# Changes to a minibinder against a Cellulomonas AraC effector-binding domain-containing protein

The target was an AraC effector-binding domain-containing protein from an unclassified Cellulomonas.

Target sequence: MTTEEIAREVRAEQQVAVVCGRMTTEQLPGFLGGAFGEVMATVAAQGRHVAGMPFGRYVPAGDGTFDVEAGFPVDAPVVAQGRVAPSTLPGGPAVSVVHRGSYDTVAAAYELLLRSVSEAGAEPAGAPWESYLDEPGVPEPRTEVVLPYTDRPAGA

Starting binder sequence: SKEEARRKMRELAERLRKRSKVPYSPLMIFDNGDELNALVSSEFIEEVKEFIREHGLEKYFAHIVEFR

The predicted pose of the binder on its target:
Amino acid sequence: MTTEEIAREVRAEQQVAVVCGRMTTEQLPGFLGGAFGEVMATVAAQGRHVAGMPFGRYVPAGDGTFDVEAGFPVDAPVVAQGRVAPSTLPGGPAVSVVHRGSYDTVAAAYELLLRSVSEAGAEPAGAPWESYLDEPGVPEPRTEVVLPYTDRPAGA
Amino acid sequence: SKEEARRKMRELAERLRKRSKVPYSPLMIFDNGDELNALVSSEFIEEVKEFIREHGLEKYFAHIVEFR
Repeated sequence: MTTEEIAREVRAEQQVAVVCGRMTTEQLPGFLGGAFGEVMATVAAQGRHVAGMPFGRYVPAGDGTFDVEAGFPVDAPVVAQGRVAPSTLPGGPAVSVVHRGSYDTVAAAYELLLRSVSEAGAEPAGAPWESYLDEPGVPEPRTEVVLPYTDRPAGA
Repeated sequence: SKEEARRKMRELAERLRKRSKVPYSPLMIFDNGDELNALVSSEFIEEVKEFIREHGLEKYFAHIVEFR
């Protein structure tokens, strides 16, 4: 059975190395290609190790652009160098789903997670992010979408 | 060519994916317009490096980075 099953778990905080920028959707492919390469080079040069899949965290800026963080989880914080900076992905309760397919179906994964959190009486605890589980160019690439949340007190 | 290198690496990634014990790709190729970078799981890092050397592909790669 092919399903988009939501996982609910407590995640550890993750150290990440990122390049940040603000850009339009059409500028994203160029930014990501450069960002991932630059982060990989910096992590290697500083004797750190990549500890997970490439990811992106996207926040709409409200003017047709997005604030973008793109990079990799790492086993220890990097020292800021060039455009590469240390950051974190929050630990704690989260819901996630693995999505297969195009941009339109990726939006459905975000909507599914937001609905799941809302229906549980909880609230998002930060911006969602997506991890890229497959190499570019595969048919139906897998993308893990993660939404951190916080439970509300009883009766809230 | 860089495009031929990318194609060979994609085929390798597909083969390694079938042997991988984890639910994500053990080999990913990133293209910044000039050079390729590879992210490779610890399970396959030596096999991938050997493949790159055997097919004369080193000149297309800036970095080959292992992840755990």

All structures and outcomes were computed, not measured in an assay.

## Binder strands and the target surface around M40 and V50

The first mutant was R10H/L39G. Binder R10 had grazed target E135 and P136, while L39 had rested against target M40, V50 and F72. Predicted binding worsened, and the starting design remained the running best. The mutant could not be placed reliably on the target; loss of leucine's hydrophobic packing was a plausible cause, though neither change was isolated.

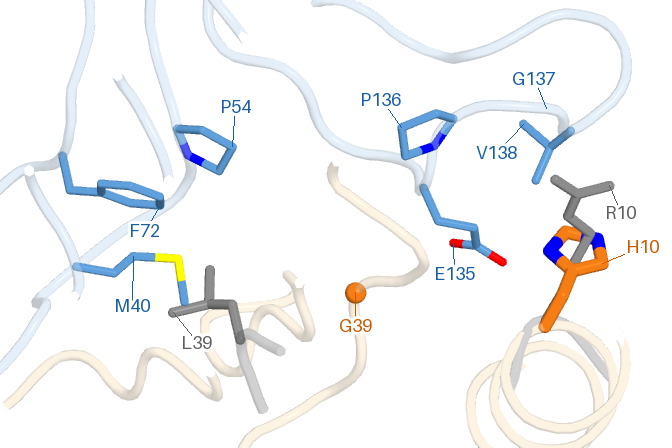
L39G and R10H laid onto the earlier pose near target M40, F72, E135 and P136, with old side chains gray, new ones orange and target residues blue. The close-ups each come from a single predicted structure, whose polar contacts are dashed; only those that persist from model to model count as bonds in the text.

H63Q/F67L replaced a histidine touching target A41 and a phenylalanine lying against target V50 and M53. Binding was computed to be stronger, and this mutant became the running best. Q63 hydrogen-bonded to the backbone of target G37 and A41 and packed against M40 and A41. L67 lay along target V50, A51 and G52, while binder L39 lost target F72. The added hydrogen bonds or leucine's fit may have helped.

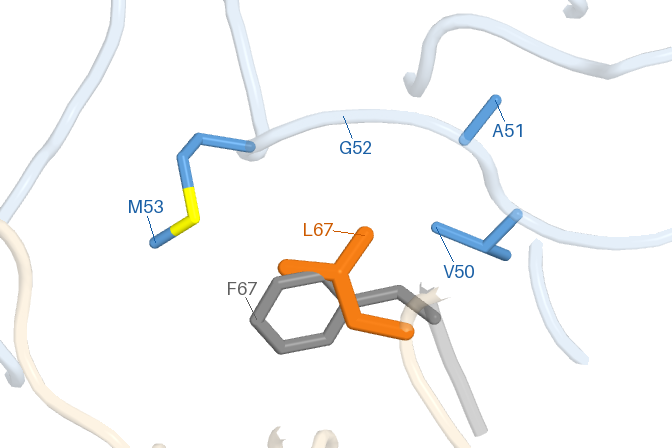
F67L beside target V50, A51, G52 and M53.

Q63E/L67W altered the same third-strand positions, then contacting the target's G37–A41 helical segment and V50–G52 loop. The predicted outlook was strongly negative, and both changes were discarded. No dependable complex emerged. Glutamate cannot donate hydrogen bonds as glutamine does, and tryptophan may have crowded the loop.

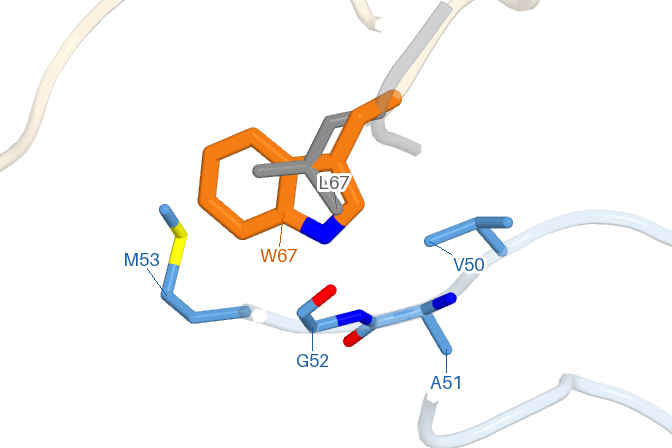
L67W with target residues V50 to M53.

Y24W/L39Y enlarged a loop residue touching target M53 and L133 and a second-strand residue touching target V50. According to the prediction, this mutant bound far worse than the running best, which was retained. Its placement was uncertain, so poor accommodation of the larger side chains was only a possible explanation.

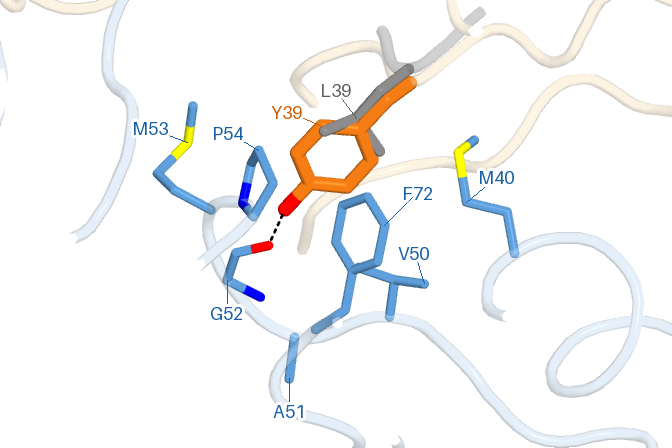
L39Y among target M40, V50, P54 and F72.

Y24N/F30V shrank both that tyrosine and a first-strand phenylalanine nestled against target F36, M40, P54 and F72. After these changes, expected affinity roughly matched the running best, and neither was kept. N24 still met target M53 and L133, and V30 contacted target G33, F36 and M40. Binder L39 regained target F72, perhaps offsetting the loss of the phenyl ring.

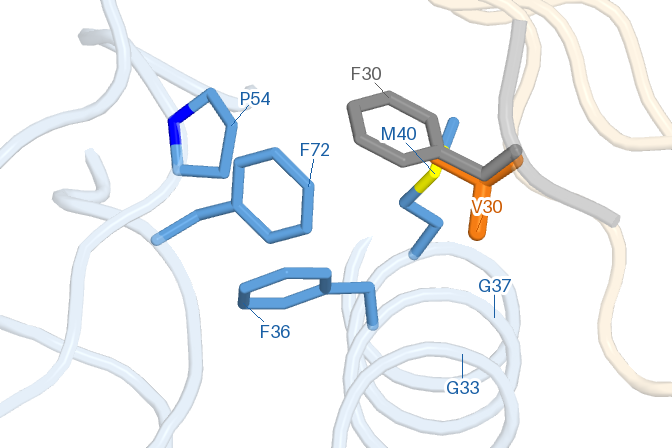
F30V near target G33, F36, M40, P54 and F72.

In A38M/L67D, the original alanine had only brushed target M40, whereas the leucine had covered target V50, A51 and G52. The pair weakened the modelled interaction and was dropped. M38 stayed marginal, and D67 kept only target G52, hydrogen-bonding to its backbone. That bond may not have repaid the cost of drawing a charged group out of water.

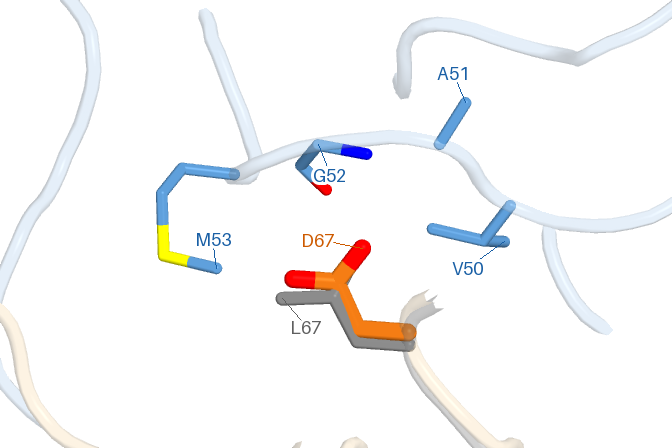
L67D alongside target V50, A51, G52 and M53.

## Binder loop near target L133 and R142, with the adjoining strands

Y24M/L67V exchanged the tyrosine against target M53 and L133 and the leucine against target V50–G52. Predicted binding held about steady, and the running best stood. M24 preserved the tyrosine's partners, V67 reached only target G52, and binder L39 picked up target F72. A smaller nonpolar residue at 67 thus seemed tolerable despite reduced packing.

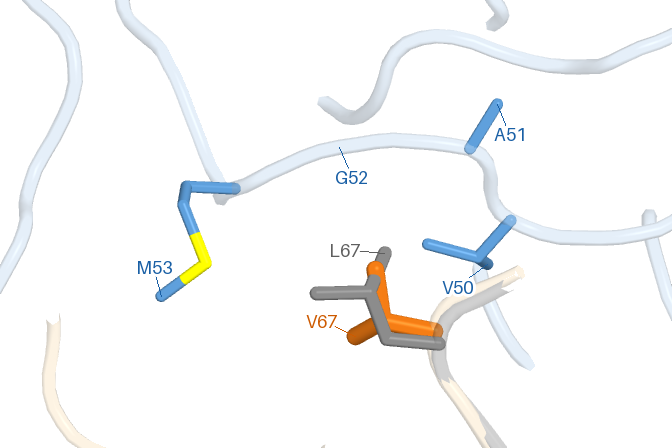
L67V next to the target's V50–M53 segment.

Y24I/L27W changed the same tyrosine and a first-strand leucine that had skimmed target E135. This mutant's binding was computed to be weaker than the running best's, and it was set aside. Its position on the target was unresolved. Either isoleucine's branching near the backbone or tryptophan's bulk could have disturbed the loop and adjoining strand.

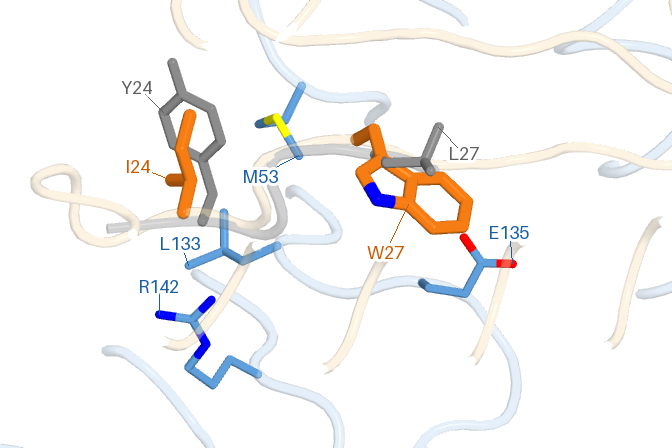
Y24I and L27W with target M53, L133, E135 and R142.

P23D/Y24R put charges into the binder loop, where proline's backbone had hydrogen-bonded to target R142 and tyrosine had touched target M53 and L133. The predicted outlook was positive, and both changes were carried forward. D23 kept the backbone bond and added salt bridges to target R100 and R142. R24 retained the tyrosine's partners, and binder L39 recovered target F72. Charge complementarity offered a likely explanation, although D23 was not tested alone.

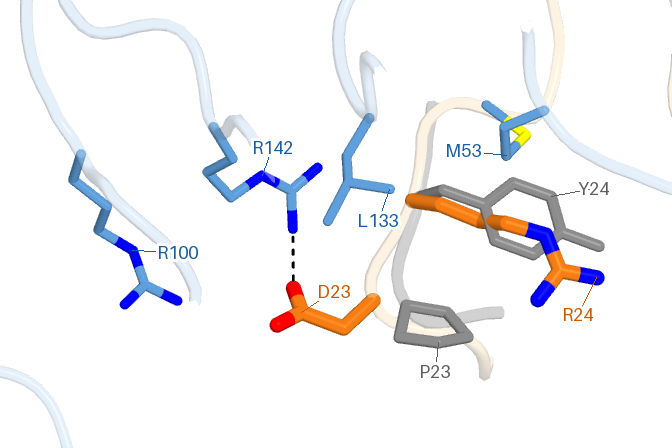
P23D and Y24R with target M53, R100, L133 and R142.

D23E/L39G lengthened the salt-bridging aspartate and removed the side chain lying against target V50 and F72. The prediction had this mutant binding far worse, so the running best was unchanged. E23 lost its salt bridges and backbone bond, and G39 scarcely reached target M40. Binder L67 traded target A51 and G52 for F72. Both disrupted charge pairing and missing hydrophobic bulk may have contributed.

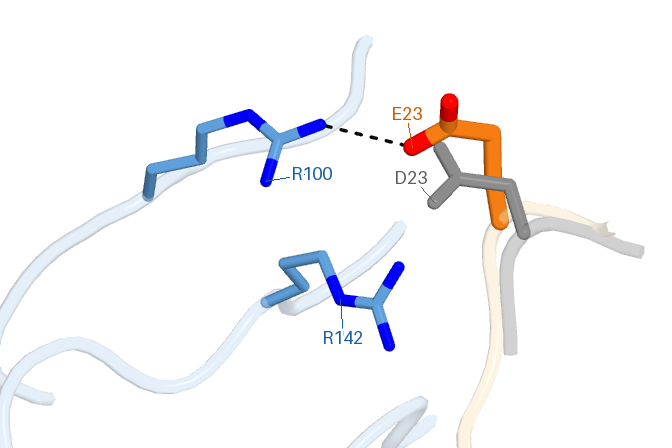
D23E near target R100 and R142.

L27P/L39W replaced two strand leucines, the first glancing off target E135 and the second contacting target V50 and F72. A large loss of affinity was expected after these changes, and neither was adopted. No trustworthy arrangement was obtained. Proline lacks the backbone hydrogen used in strand pairing and may have distorted the sheet, while tryptophan may have been too large.

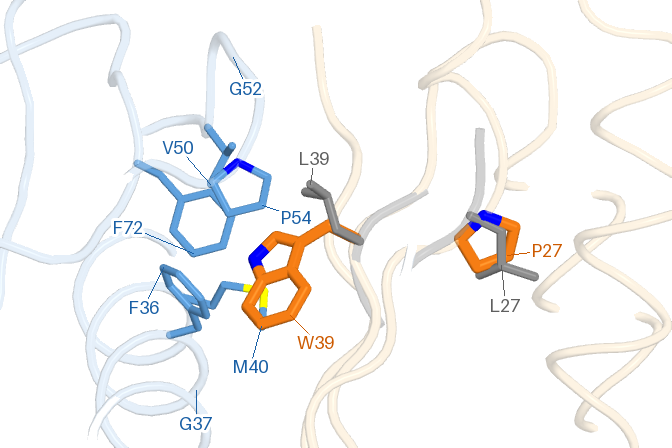
L39W and L27P laid onto the earlier pose, with target F36, M40, V50, P54 and F72.

## Interface rim and central packing

E14R/V65G changed a first-helix glutamate without persistent target contact and a third-strand valine resting on target M40 and V50. Together they strengthened the modelled interaction, giving a new running best. R14 only grazed target E135, and G65 hardly met target M40, which binder L39 now packed against. Arginine may have suited the nearby acidic surface, or removing valine may have let the sheet settle differently.

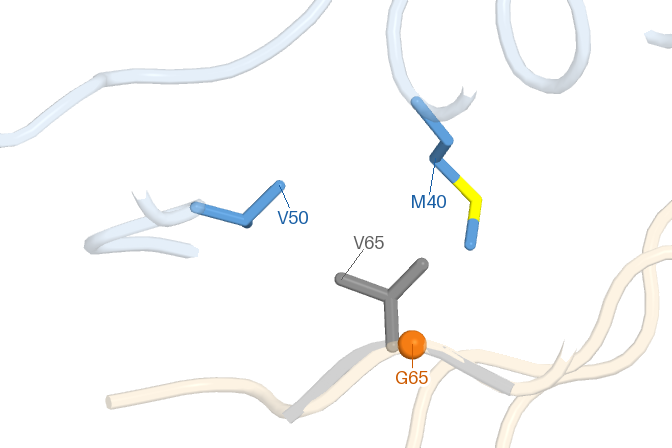
V65G beside target M40 and V50.

N32D/I45L involved a loop asparagine at the fringe of target G33 and G34 and a second-helix isoleucine with no stable target contact. Predicted binding improved, and both changes were kept. D32 remained peripheral and L45 gained no steady partner, so the contacts did not explain the result.

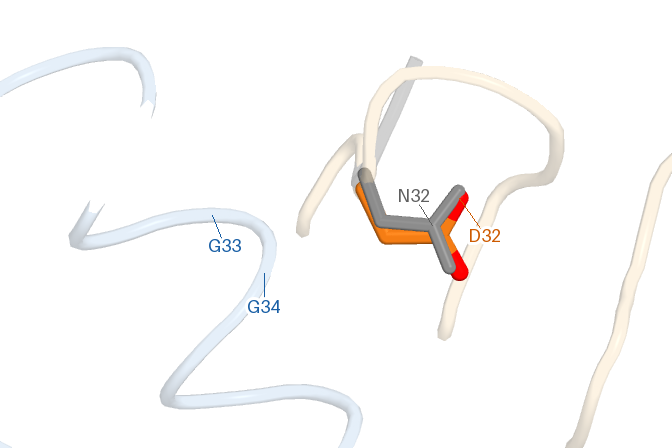
N32D near target G33 and G34.

M28K/L67N replaced a first-strand methionine spanning target M53, P54, D134 and E135, and the leucine along target V50–G52. Computed binding was weaker than the running best's, and the mutant was discarded. K28 hydrogen-bonded to the backbone of target Y132 and D134 but lost E135. N67 retained only target G52, bonding to its backbone. The new bonds probably failed to compensate for placing polar groups against partly hydrophobic surface.

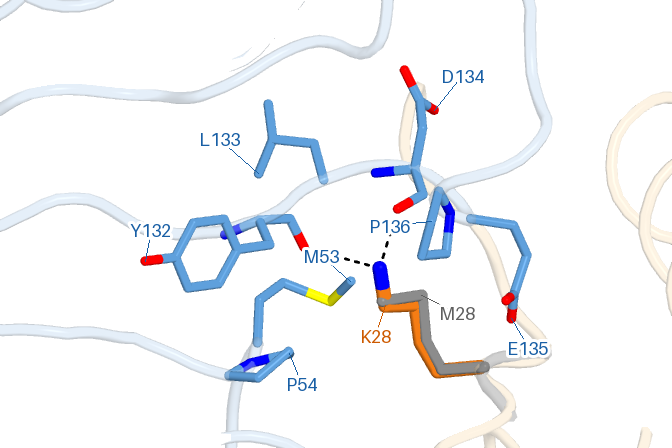
M28K among target M53, P54, Y132, D134 and E135.

In L39I/Q63I, leucine had contacted target M40, V50 and F72, and glutamine had bonded to the backbone of target G37 and A41. The predicted outlook was sharply negative, and neither change was retained. I39 kept the same partners, while I63 touched target M40 and A41 without hydrogen bonds. Binder S25 and N37 lost packing against target D134 and G37, respectively, although binder R10 bonded to the backbone of target P136. The missing amide or the altered branching at 39 could have been responsible.

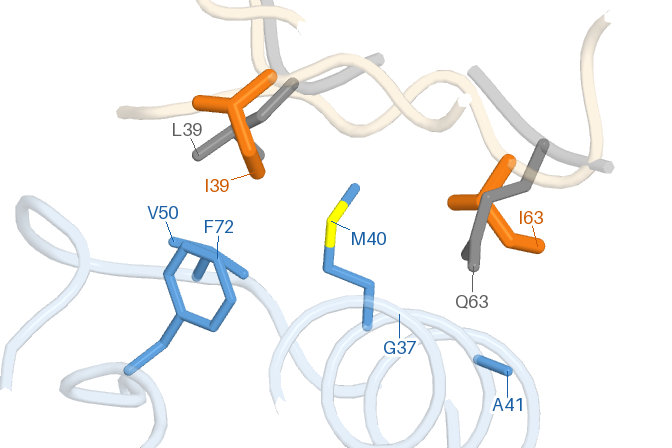
L39I and Q63I with target G37, M40, A41, V50 and F72.

D23G/D32Q removed two loop carboxylates, the first then salt-bridged to target R142 and the second just reaching target G33 and G34. According to the prediction, binding was far worse, and the running best stood. G23 kept only the backbone bond, and Q32 brushed target G37 and E38. Binder S25 and N37 again lost packing, while binder R10 engaged target E135 and P136. The lost salt bridge and a more flexible loop were plausible causes, though Q32 may also have mattered.

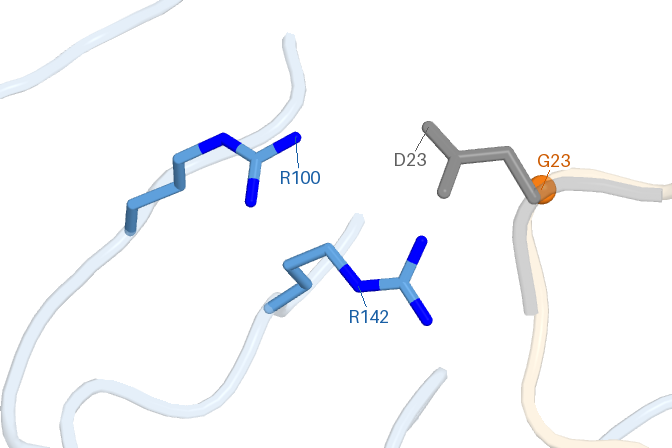
D23G with target R100 and R142.

L27F/E66R altered strand residues that had only lightly touched target E135 and V50, respectively. After these changes, expected affinity fell far below that of the running best, and both were dropped. F27 and R66 made the same faint contacts, leaving the loss unexplained.

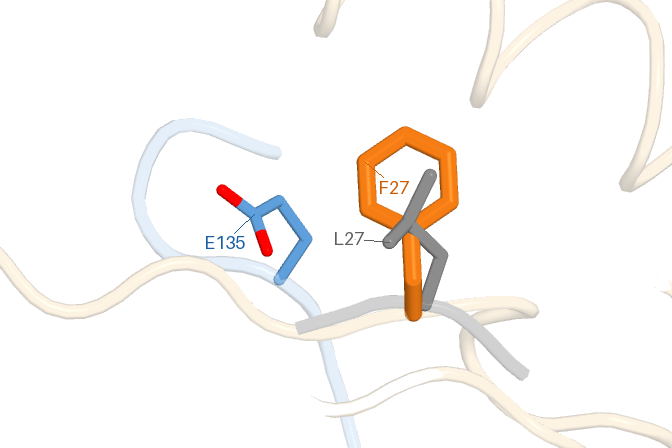
L27F beside target E135.

## The whole interface

The overall best design was the N32D/I45L mutant, which carried E14R/P23D/Y24R/N32D/I45L/H63Q/V65G/F67L relative to the start. It was predicted to bind far better than the starting design, with a confidently modelled interface.

Final binder sequence: SKEEARRKMRELARRLRKRSKVDRSPLMIFDDGDELNALVSSEFLEEVKEFIREHGLEKYFAQIGELR

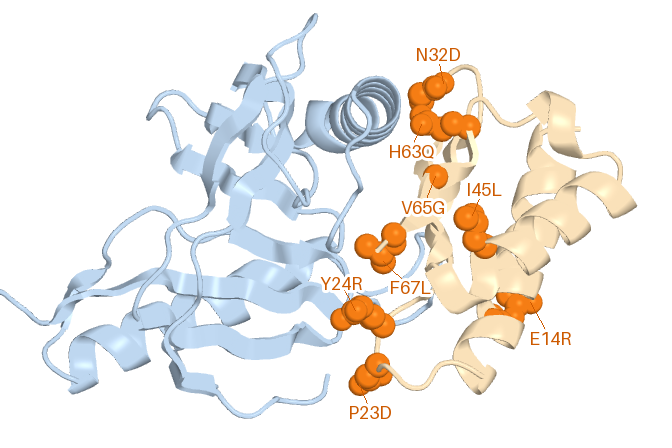
The final complex, with the target pale blue, the binder pale orange and side chains differing from the start as orange spheres.

The predictions favored a hydrophobic sheet face, with binder M28, F30 and L39 covering target F36, M40, V50, M53, P54 and F72. Every mutant replacing L39 fared worse, although each carried a second change; valine at 30 was tolerated in one pairing. Binder position 67 suited a modest nonpolar side chain, leucine or valine, beside the target's V50–G52 loop.

Around this patch, the favored designs had aspartate at 23 to pair with target R142 and glutamine at 63 to bond to the target helix backbone. They preserved the salt bridge from binder R17 to target D134, and backbone bonds from binder S25 and R68 to target L133 and V50, respectively. Binder position 24 accepted asparagine, methionine or arginine, and 65 needed no side chain when accompanied by R14.

With the caveat that all changes came in pairs, the predictions argued against glutamate or glycine at 23, lysine at 28, glutamate or isoleucine at 63, and aspartate, asparagine or tryptophan at 67. They also disfavored proline or aromatic replacements for binder L27, despite its slight contact with the target.